Engineer: A loop of the target, a bacterial protein-tyrosine-phosphatase, presents a phenylalanine that several side chains of our nanobody surround.
The target sequence: MGKDLVGDCRVVDIHCHLLPDMDDGARSWEESLKMARIASESGINTVVATPHWIQGTVWEPNPDVVRKKVSELNELLCKNCIPLSVFPGMEIGISENVVELVSSGRVLTLAEGRYVLVEVPFFSLPVGIEEVVYRLVDRGFFPILAHPERSRDIQKNPKRICDLVDNGALIQITAGSLCGCFGGKAKKCALELIELDAVHIVASDAHSSDKRPPLLSKAMDIVKRIKGIEYTNRLLLNASRCLG
The starting nanobody: QVQLVESGGGPVEAGGSLRLSCAASGRIDDSYFMAWFRQAPGKEREFLSVLRWKGGLTSIADSVKGRFTMSRDPAKITVYLQMNGLKPEDTAVYYCAALSLYKYDVYGDIDDYLDWGQGTQVTVSS

Backbone model:
């Protein structure tokens, strides 16, 4: 997977908690660097740093802090000769006012573009999620729904995601789900979403250098075996489009 | 670790109402979600509702929508499940659960990371 894909040089991980001391991800600059080295050595060229932003919780980071830490990380990567580029972003917890938060610049889009990474809760889809998707699209944004395969509602009925896709949502599944790391229900759901042609991006959602490292290759090998190289390359292209 | 104690269960006639309480001990803060589940005899646990401790965002399962309502009292560190229009099919053990944001993204099945109460029996007679 990694070497076969490196020929195109466009492996982008859009979902990674590698900034230090922002959330439940990296705990230090040392860990951030270890995560970056793991990502780079496995063939990832670019990462979007996506610390949690969840309204009403202890995780509501200031966008300027995120931008500054991304700048500092890129400087450290250069000093340590790690050939990885990092862009600012956020994983935004779904709420009724996400559109206002994005429009006002109180939260970050992926790479400061038009793609918005919105987190799907695991217990159930919140009432009004369809309206949130619609409003984001209406404002010219591309909403990416993160890891719906880990949601109980989607696990029970994966076809519910198709209505959201029809409304303009993009779907990101977590590499670890395909590999079985989040249990059999999440794995089964991720595979069902692939069969429905509802998946647009695979991302790591990495949180650490040891237990949840930023790796894509095993998951992408699974996708290639199931859907072939053309489909796999489409997933990679979709991720790279989030940069710009 | 959060300890949860449910109360308010018992027998009730069909069409009646009950209000379940779940008192939490330990630290509950902005990092927590609180949820209700139930388990009928011989069946798997069924999700009913969830809210974020701060912000009050609530989600409710389709099977009980319009009949059950979840709420909280921050001063008492307690969540409630108001159950109206009860049916014999609602007979089950009702469980309160809590989940910290810091356990949200660990490997494994998310249900394995919930802190569970011991449950309270609701029996709906015809």
């Amino acid at each position: 997977m990694g070497k076969d894909l490196v020929g195109d040089c466009r492996v982008v991980d859009i979902h990674c908690h590698l900034l230090p001391d922002m959330d439940d991800g990296a705990r230090s600059w040392e860990e951030s660097l270890k995560m970056a080295r793991i990502a780079s050595e496995s063939g990832i060229n670019t990462v979007v740093a996506t610390p949690h932003w969840i309204q009403g919780t202890v995780w509501e980071p200031n966008p300027d802090v995120v931008r500054k830490k991304v700048s500092e990380l890129n400087e450290l990567l250069c000093k340590n000769c790690i050939p990885l580029s990092v862009f600012p972003g956020m994983e935004i917890g779904i709420s009724e006012n996400v559109v206002e938060l994005v429009s006002s610049g109180r939260v970050l889009t992926l790479a400061e573009g038009r793609y918005v990474l919105v987190e799907v809760p695991f217990f159930s889809l919140p009432v009004g999620i369809e309206e949130v998707v619609y409003r984001l699209v209406d404002r010219g944004f591309f909403p990416i729904l993160a890891h719906p395969e880990r949601s109980r509602d989607i696990q029970k009925n994966p076809k519910r995601i198709c209505d959201l896709v029809d409304n303009g949502a993009l779907i990101q599944i977590t590499a670890g789900s395909l590999c079985g790391c989040f249990g059999g229900k999440a794995k089964k759901c991720a595979l069902e979403l692939i069969e429905l042609d509802a998946v647009h991006i695979v991302a790591s959602d990495a949180h650490s250098s040891d237990k949840r490292p930023p790796l894509l290759s095993k998951a992408m090998d699974i996708v290639k075996r199931i859907k072939g190289i053309e489909y796999t390359n489409r997933l990679l292209l979709n991720a790279s489009r989030c940069l710009g | 670790q959060v300890q949860l104690v449910e109360s308010g269960g018992g027998p009730v006639e069909a069409g009646g109402s009950l209000r379940l309480s779940c008192a939490a001990s330990g630290r509950i803060d902005d990092s927590y979600f609180m949820a209700w589940f139930r388990q009928a005899p011989g069946k798997e646990r069924e999700f009913l509702s969830v809210l974020r401790w701060k912000g009050g965002l609530t989600s409710i399962a389709d099977s009980v929508k319009g009949r059950f309502t979840m709420s909280r009292d921050p001063a008492k560190i307690t969540v409630y499940l108001q159950m109206n229009g009860l049916k014999p099919e609602d007979t089950a053990v009702y469980y309160c659960a809590a989940l910290s944001l810091y356990k949200y993204d660990v490997y494994g099945d998310i249900d394995d990371y919930l802190d569970w109460g011991q449950g309270t029996q609701v029996t709906v007679s015809s």
How do they meet?

Analyst: All structures and effects here come from computation, not experiment, and numbering runs sequentially along each chain. That residue is the target's Phe123, enclosed by binder Phe37, Phe47, Val50, Leu99 and Leu114. Nearby, CDR3 forms salt bridges, from Asp105 to target Arg150 and Arg212, and from Asp111 to target Arg152 and Lys185.

Engineer: What does V106P do in CDR3?

Analyst: It is predicted to be harmful. Val106 only grazes target Arg150, Phe182 and Arg212, yet with proline there is no reliable binding pose. Proline may constrain the backbone beside the salt-bridging Asp105.

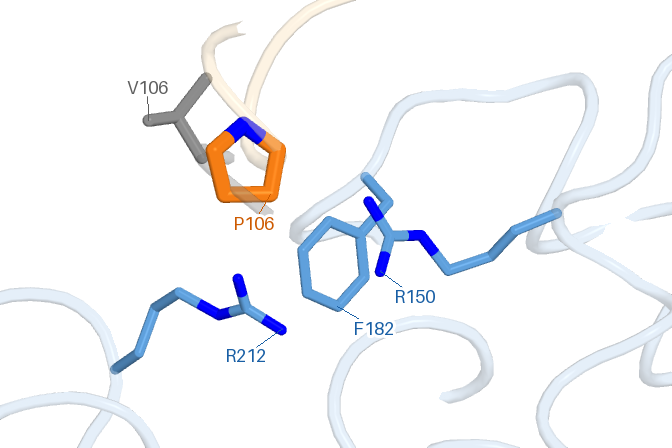
V106P near target Arg150, Phe182 and Arg212, with the old side chain gray, the new one orange and target residues blue. Throughout, dashed lines are the polar contacts of just the one model drawn; the discussion ignores those that don't recur across predictions.

Engineer: And Y104W, G108F and D111E, all in CDR3?

Analyst: That design is predicted to bind worse. Tyr104 rests on target Phe122, Gly108 shares a backbone hydrogen bond with target Cys181, and Asp111 holds two salt bridges. All three replacements are larger and might crowd the loop, but the resulting pose is too uncertain to tell.

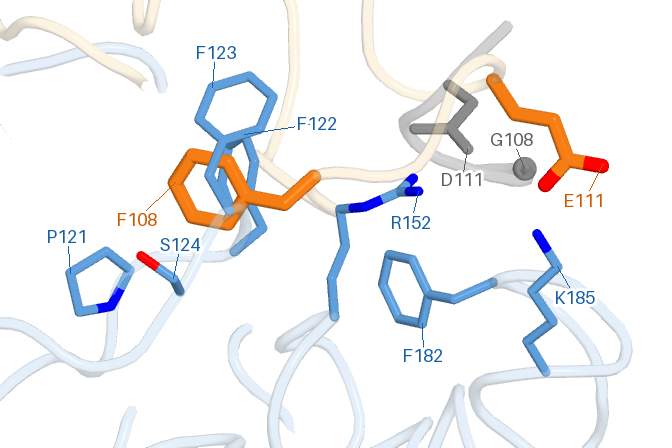
G108F and D111E overlaid on the earlier pose, with target Phe122, Arg152, Phe182 and Lys185.

Engineer: What about G108L alone?

Analyst: It is expected to reduce affinity, and no dependable pose emerges. Both bulky replacements at 108 fit the idea that glycine lets the backbone approach target Cys181. The starting nanobody remains the working design.

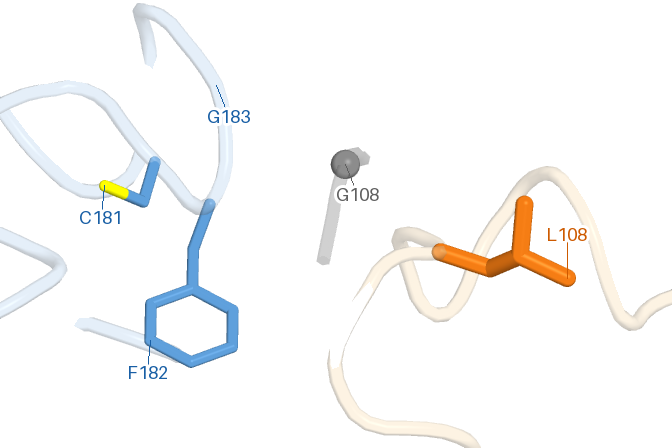
G108L overlaid on the earlier pose, with target Cys181, Phe182 and Gly183.

Engineer: How does D30N fare in CDR1?

Analyst: It is predicted to be helpful and enters the working design. Asp30 only brushes target Gly56, Thr57 and Val58. Asn30 settles against Thr57 and Val58, forming a backbone hydrogen bond with the latter, and binder Ser31 also reaches Val58. A neutral amide is probably easier than a carboxylate to place against this uncharged stretch.

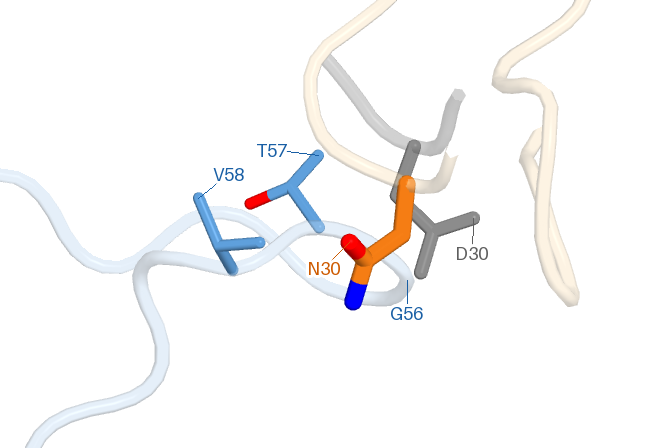
D30N beside target Gly56, Thr57 and Val58.

Engineer: Next come S59A in CDR2, with Y104E and L114K in CDR3.

Analyst: Together they are expected to reduce affinity sharply, leaving no clear pose. In the working design, Ser59 lightly touches the target around Ser124, and Leu114 grazes Phe123. Tyr104 now hydrogen-bonds to target His52 and Glu119 and lies against Trp59 and Phe122. Glutamate there would lose the ring and face another acid, a plausible cause, though not an isolated one.

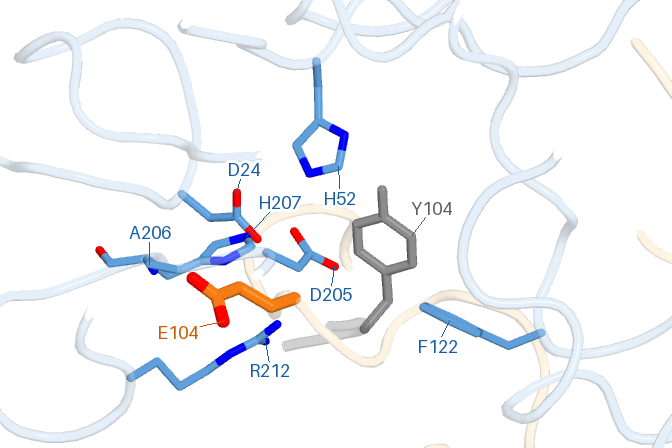
Y104E overlaid on the earlier pose, with target Asp24, His52, Phe122 and His207.

Engineer: What happens with Y107D in CDR3?

Analyst: This design is predicted to bind far worse. Tyr107 lies across target Cys181, Phe182, Lys211 and Arg212 and hydrogen-bonds to the Lys211 backbone. With aspartate, the model cannot place the binder with confidence. In this setting the ring seems to supply contact that a short acid cannot.

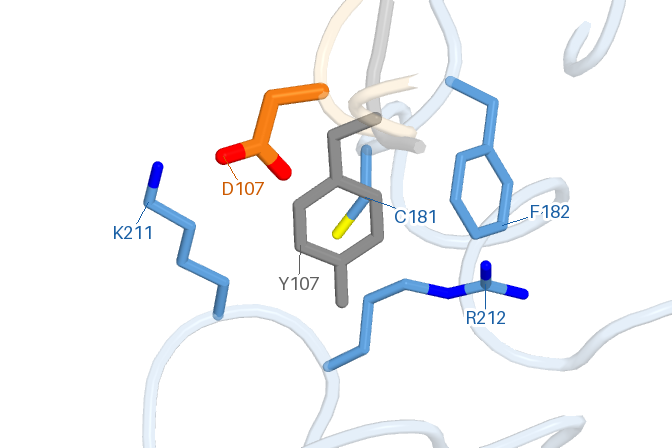
Y107D with target Cys181, Phe182, Lys211 and Arg212.

Engineer: And the CDR3 set L101D, Y104G and V106D?

Analyst: It is predicted to be very harmful, with the pose unresolved. The set removes Leu101 from target Thr57 and Trp59, deletes the Tyr104 side chain and replaces the lightly engaged Val106. Lost packing could be responsible, as could two extra acids near a site already holding Asp24, Glu119 and Asp205.

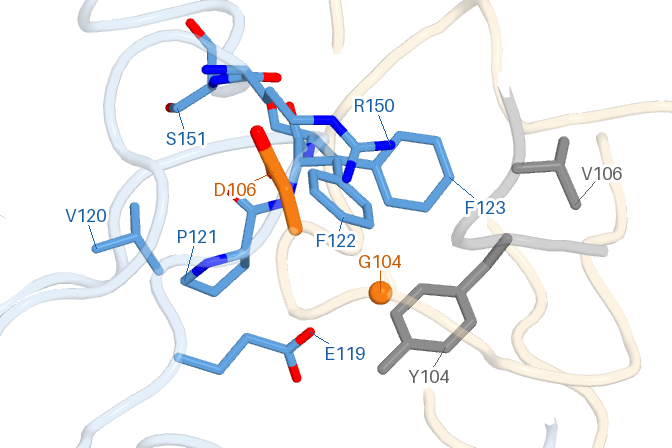
Y104G and V106D overlaid on the earlier pose, with target Glu119, Phe122, Phe123 and Arg150.

Engineer: What does F33I do in CDR1?

Analyst: It is expected to reduce affinity greatly. Phe33 has no persistent target contact here, so contacts do not explain why the pose becomes uncertain. Its ring may support the neighboring binder loops.

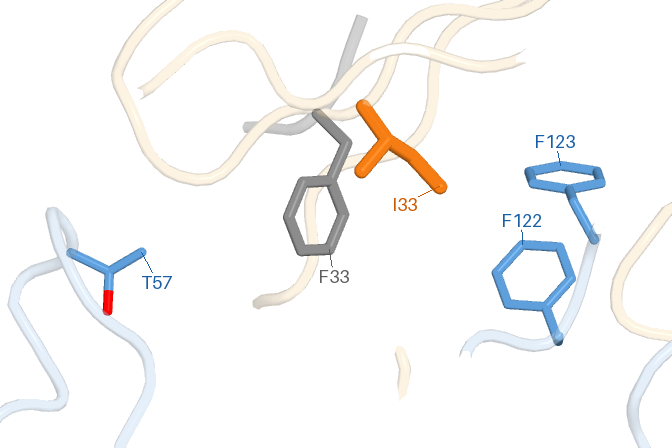
F33I with target Thr57, Phe122 and Phe123.

Engineer: How about Y104L, D109L and I110A in CDR3?

Analyst: That combination is predicted to bind much worse and yields no trustworthy pose. Leucine cannot make Tyr104's side-chain hydrogen bonds, and alanine offers less than Ile110 to target Phe122 and Phe123. Asp109 has no regular contact to lose. The three effects cannot be separated.

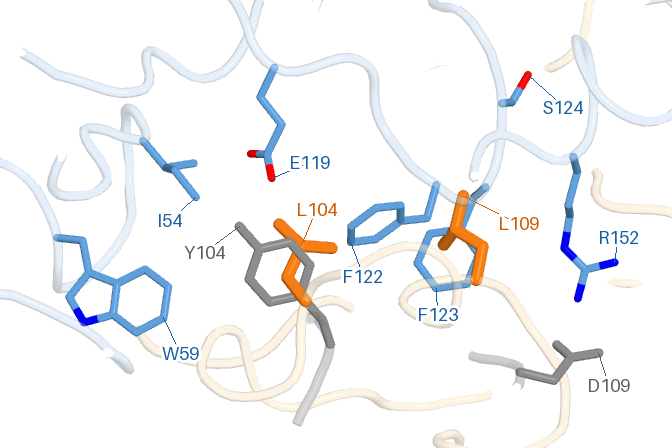
Y104L and D109L overlaid on the earlier pose, with target Trp59, Glu119, Phe122 and Arg152.

Engineer: Then G55F in CDR2, with Y102S and Y104D in CDR3?

Analyst: The set is predicted to be strongly harmful, again without a settled pose. Gly55 just touches target Gly56, while Tyr102 leans on target Asp24 and Trp59. Removing both tyrosine rings around Trp59 probably costs packing, and Asp104 might repel target Glu119.

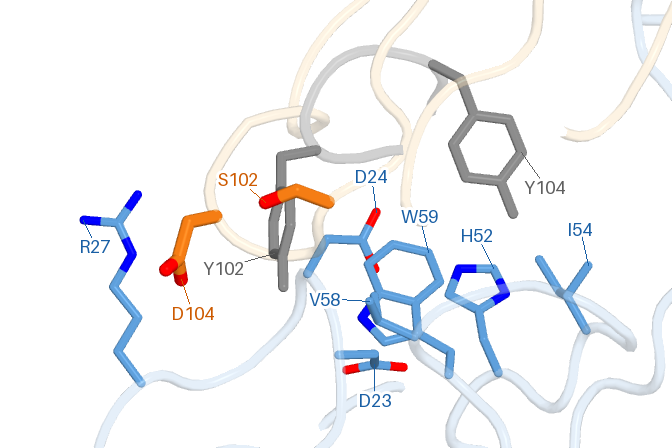
Y104D and Y102S overlaid on the earlier pose, with target Asp23, Asp24, His52 and Trp59.

Engineer: What of G55T, L101V and I110W?

Analyst: They are expected to reduce affinity substantially. Threonine adds bulk near target Gly56, valine shortens the reach toward target Thr57 and Trp59, and tryptophan may overfill the space by target Phe122 and Phe123. Without a credible pose, these remain guesses. The working design still carries only D30N.

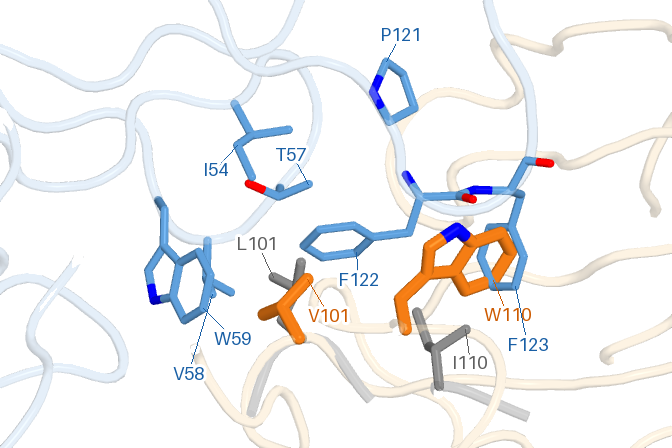
L101V and I110W overlaid on the earlier pose, with target Thr57, Trp59, Phe122 and Phe123.

Engineer: And R52Y and K54S in CDR2, plus V106S?

Analyst: This design is predicted to bind better, and all three substitutions carry forward. Arg52 lies against target Ile54 and Gln55, hydrogen-bonding to the Gln55 backbone. Tyr52 instead meets Pro121 and Phe123 and hydrogen-bonds to the Phe123 backbone, an apparently good match for an aromatic ring. Ser54 sits closer against target Gly56 than lysine does, and the Ser106 backbone bonds to target Arg150. Binder Ser59 also gains a hydrogen bond to the target's Ser124 backbone, and binder Asp109 a salt bridge with Arg152. No single substitution can take the credit.

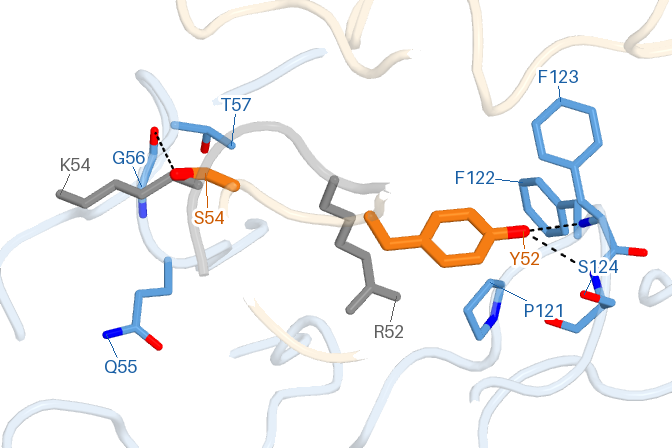
R52Y and K54S, with the old binder overlaid on the new pose, near target Gln55, Gly56, Pro121 and Phe123.

Engineer: What about Y102S, D105S and Y107G in CDR3?

Analyst: They are predicted to be harmful and are not kept. Positions 102 and 107 lose their steady contacts, around target Trp59 and Phe182 respectively. Ser105 escapes the like charges of target Asp24, Glu119 and Asp205 and hydrogen-bonds to Asp24, but gives up the salt bridges with Arg150 and Arg212. The pose shifts, and new CDR1 and CDR2 contacts apparently do not cover the losses.

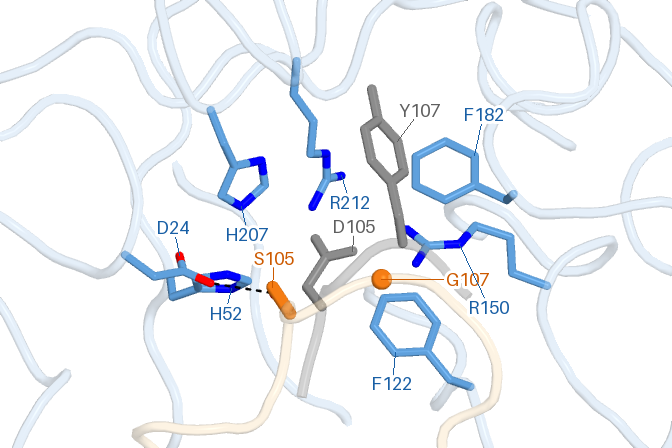
D105S and Y107G with target Asp24, Arg150, Phe182 and Arg212.

Engineer: And L99Q, Y107D and Y113H, also in CDR3?

Analyst: Together they are expected to enhance affinity, so this becomes the working design. Locally, the contacts do not explain it. Gln99 loses leucine's contact with target Phe123, Asp107 only skims target Cys181 and Phe182, and position 113 has no steady contact either way.

The binder shifts, however. The backbone of framework Arg45 bonds to target Arg152, Ser54 meets target Thr57, and Gly55 forms a backbone hydrogen bond with target Gly56, while binder Asn30, Ser31 and Ser59 lose contacts. Y107D alone is predicted to be very harmful in the earlier design, so its effect seems to depend on the surrounding sequence and pose.

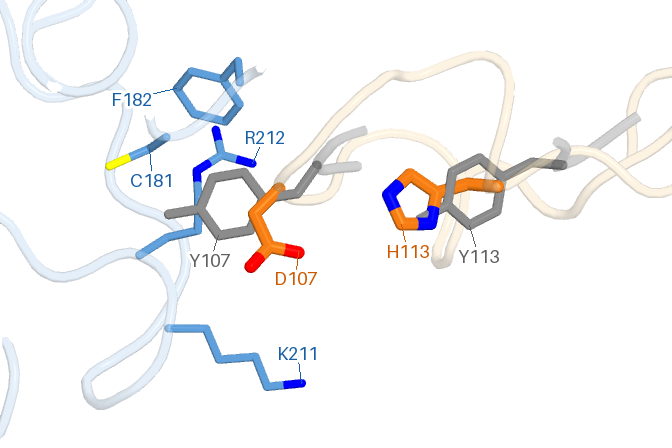
Y107D and Y113H with target Cys181, Phe182, Lys211 and Arg212.

Engineer: Which design is best overall?

Analyst: This last one, carrying D30N, R52Y, K54S, L99Q, V106S, Y107D and Y113H. It is predicted to bind far better than the start, with a confidently modelled interface.
Its sequence: QVQLVESGGGPVEAGGSLRLSCAASGRIDNSYFMAWFRQAPGKEREFLSVLYWSGGLTSIADSVKGRFTMSRDPAKITVYLQMNGLKPEDTAVYYCAAQSLYKYDSDGDIDDHLDWGQGTQVTVSS

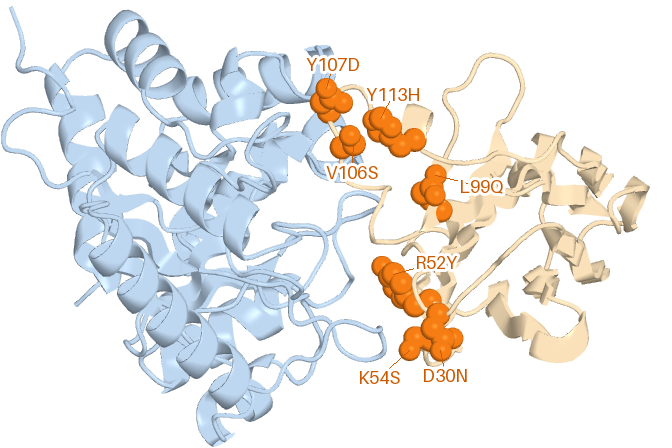
The whole final complex, with the target pale blue, the binder pale orange and side chains that differ from the start as orange spheres.

Engineer: So what does this target want from a binder?

Analyst: The predictions favor aromatic and other hydrophobic side chains around target Phe122 and Phe123, supplied finally by binder Phe33, Phe37, Phe47, Val50, Tyr104 and Ile110. They favor Leu101 and Tyr102 against target Trp59, and acids at binder 105 and 111, paired with target Arg150 and Arg212, and with Arg152, respectively. Glycine at binder 55 and 108 suits close backbone contact, while neutral Asn30, Tyr52 and Ser54 accompany the predicted gains.

They disfavor proline at 106, bulk at 108 and isoleucine at 33. Every design replacing Tyr104 is predicted to bind worse, though it never changes alone. Tyr107 is dispensable only alongside other substitutions, so removing it calls for a fresh look at the whole pose.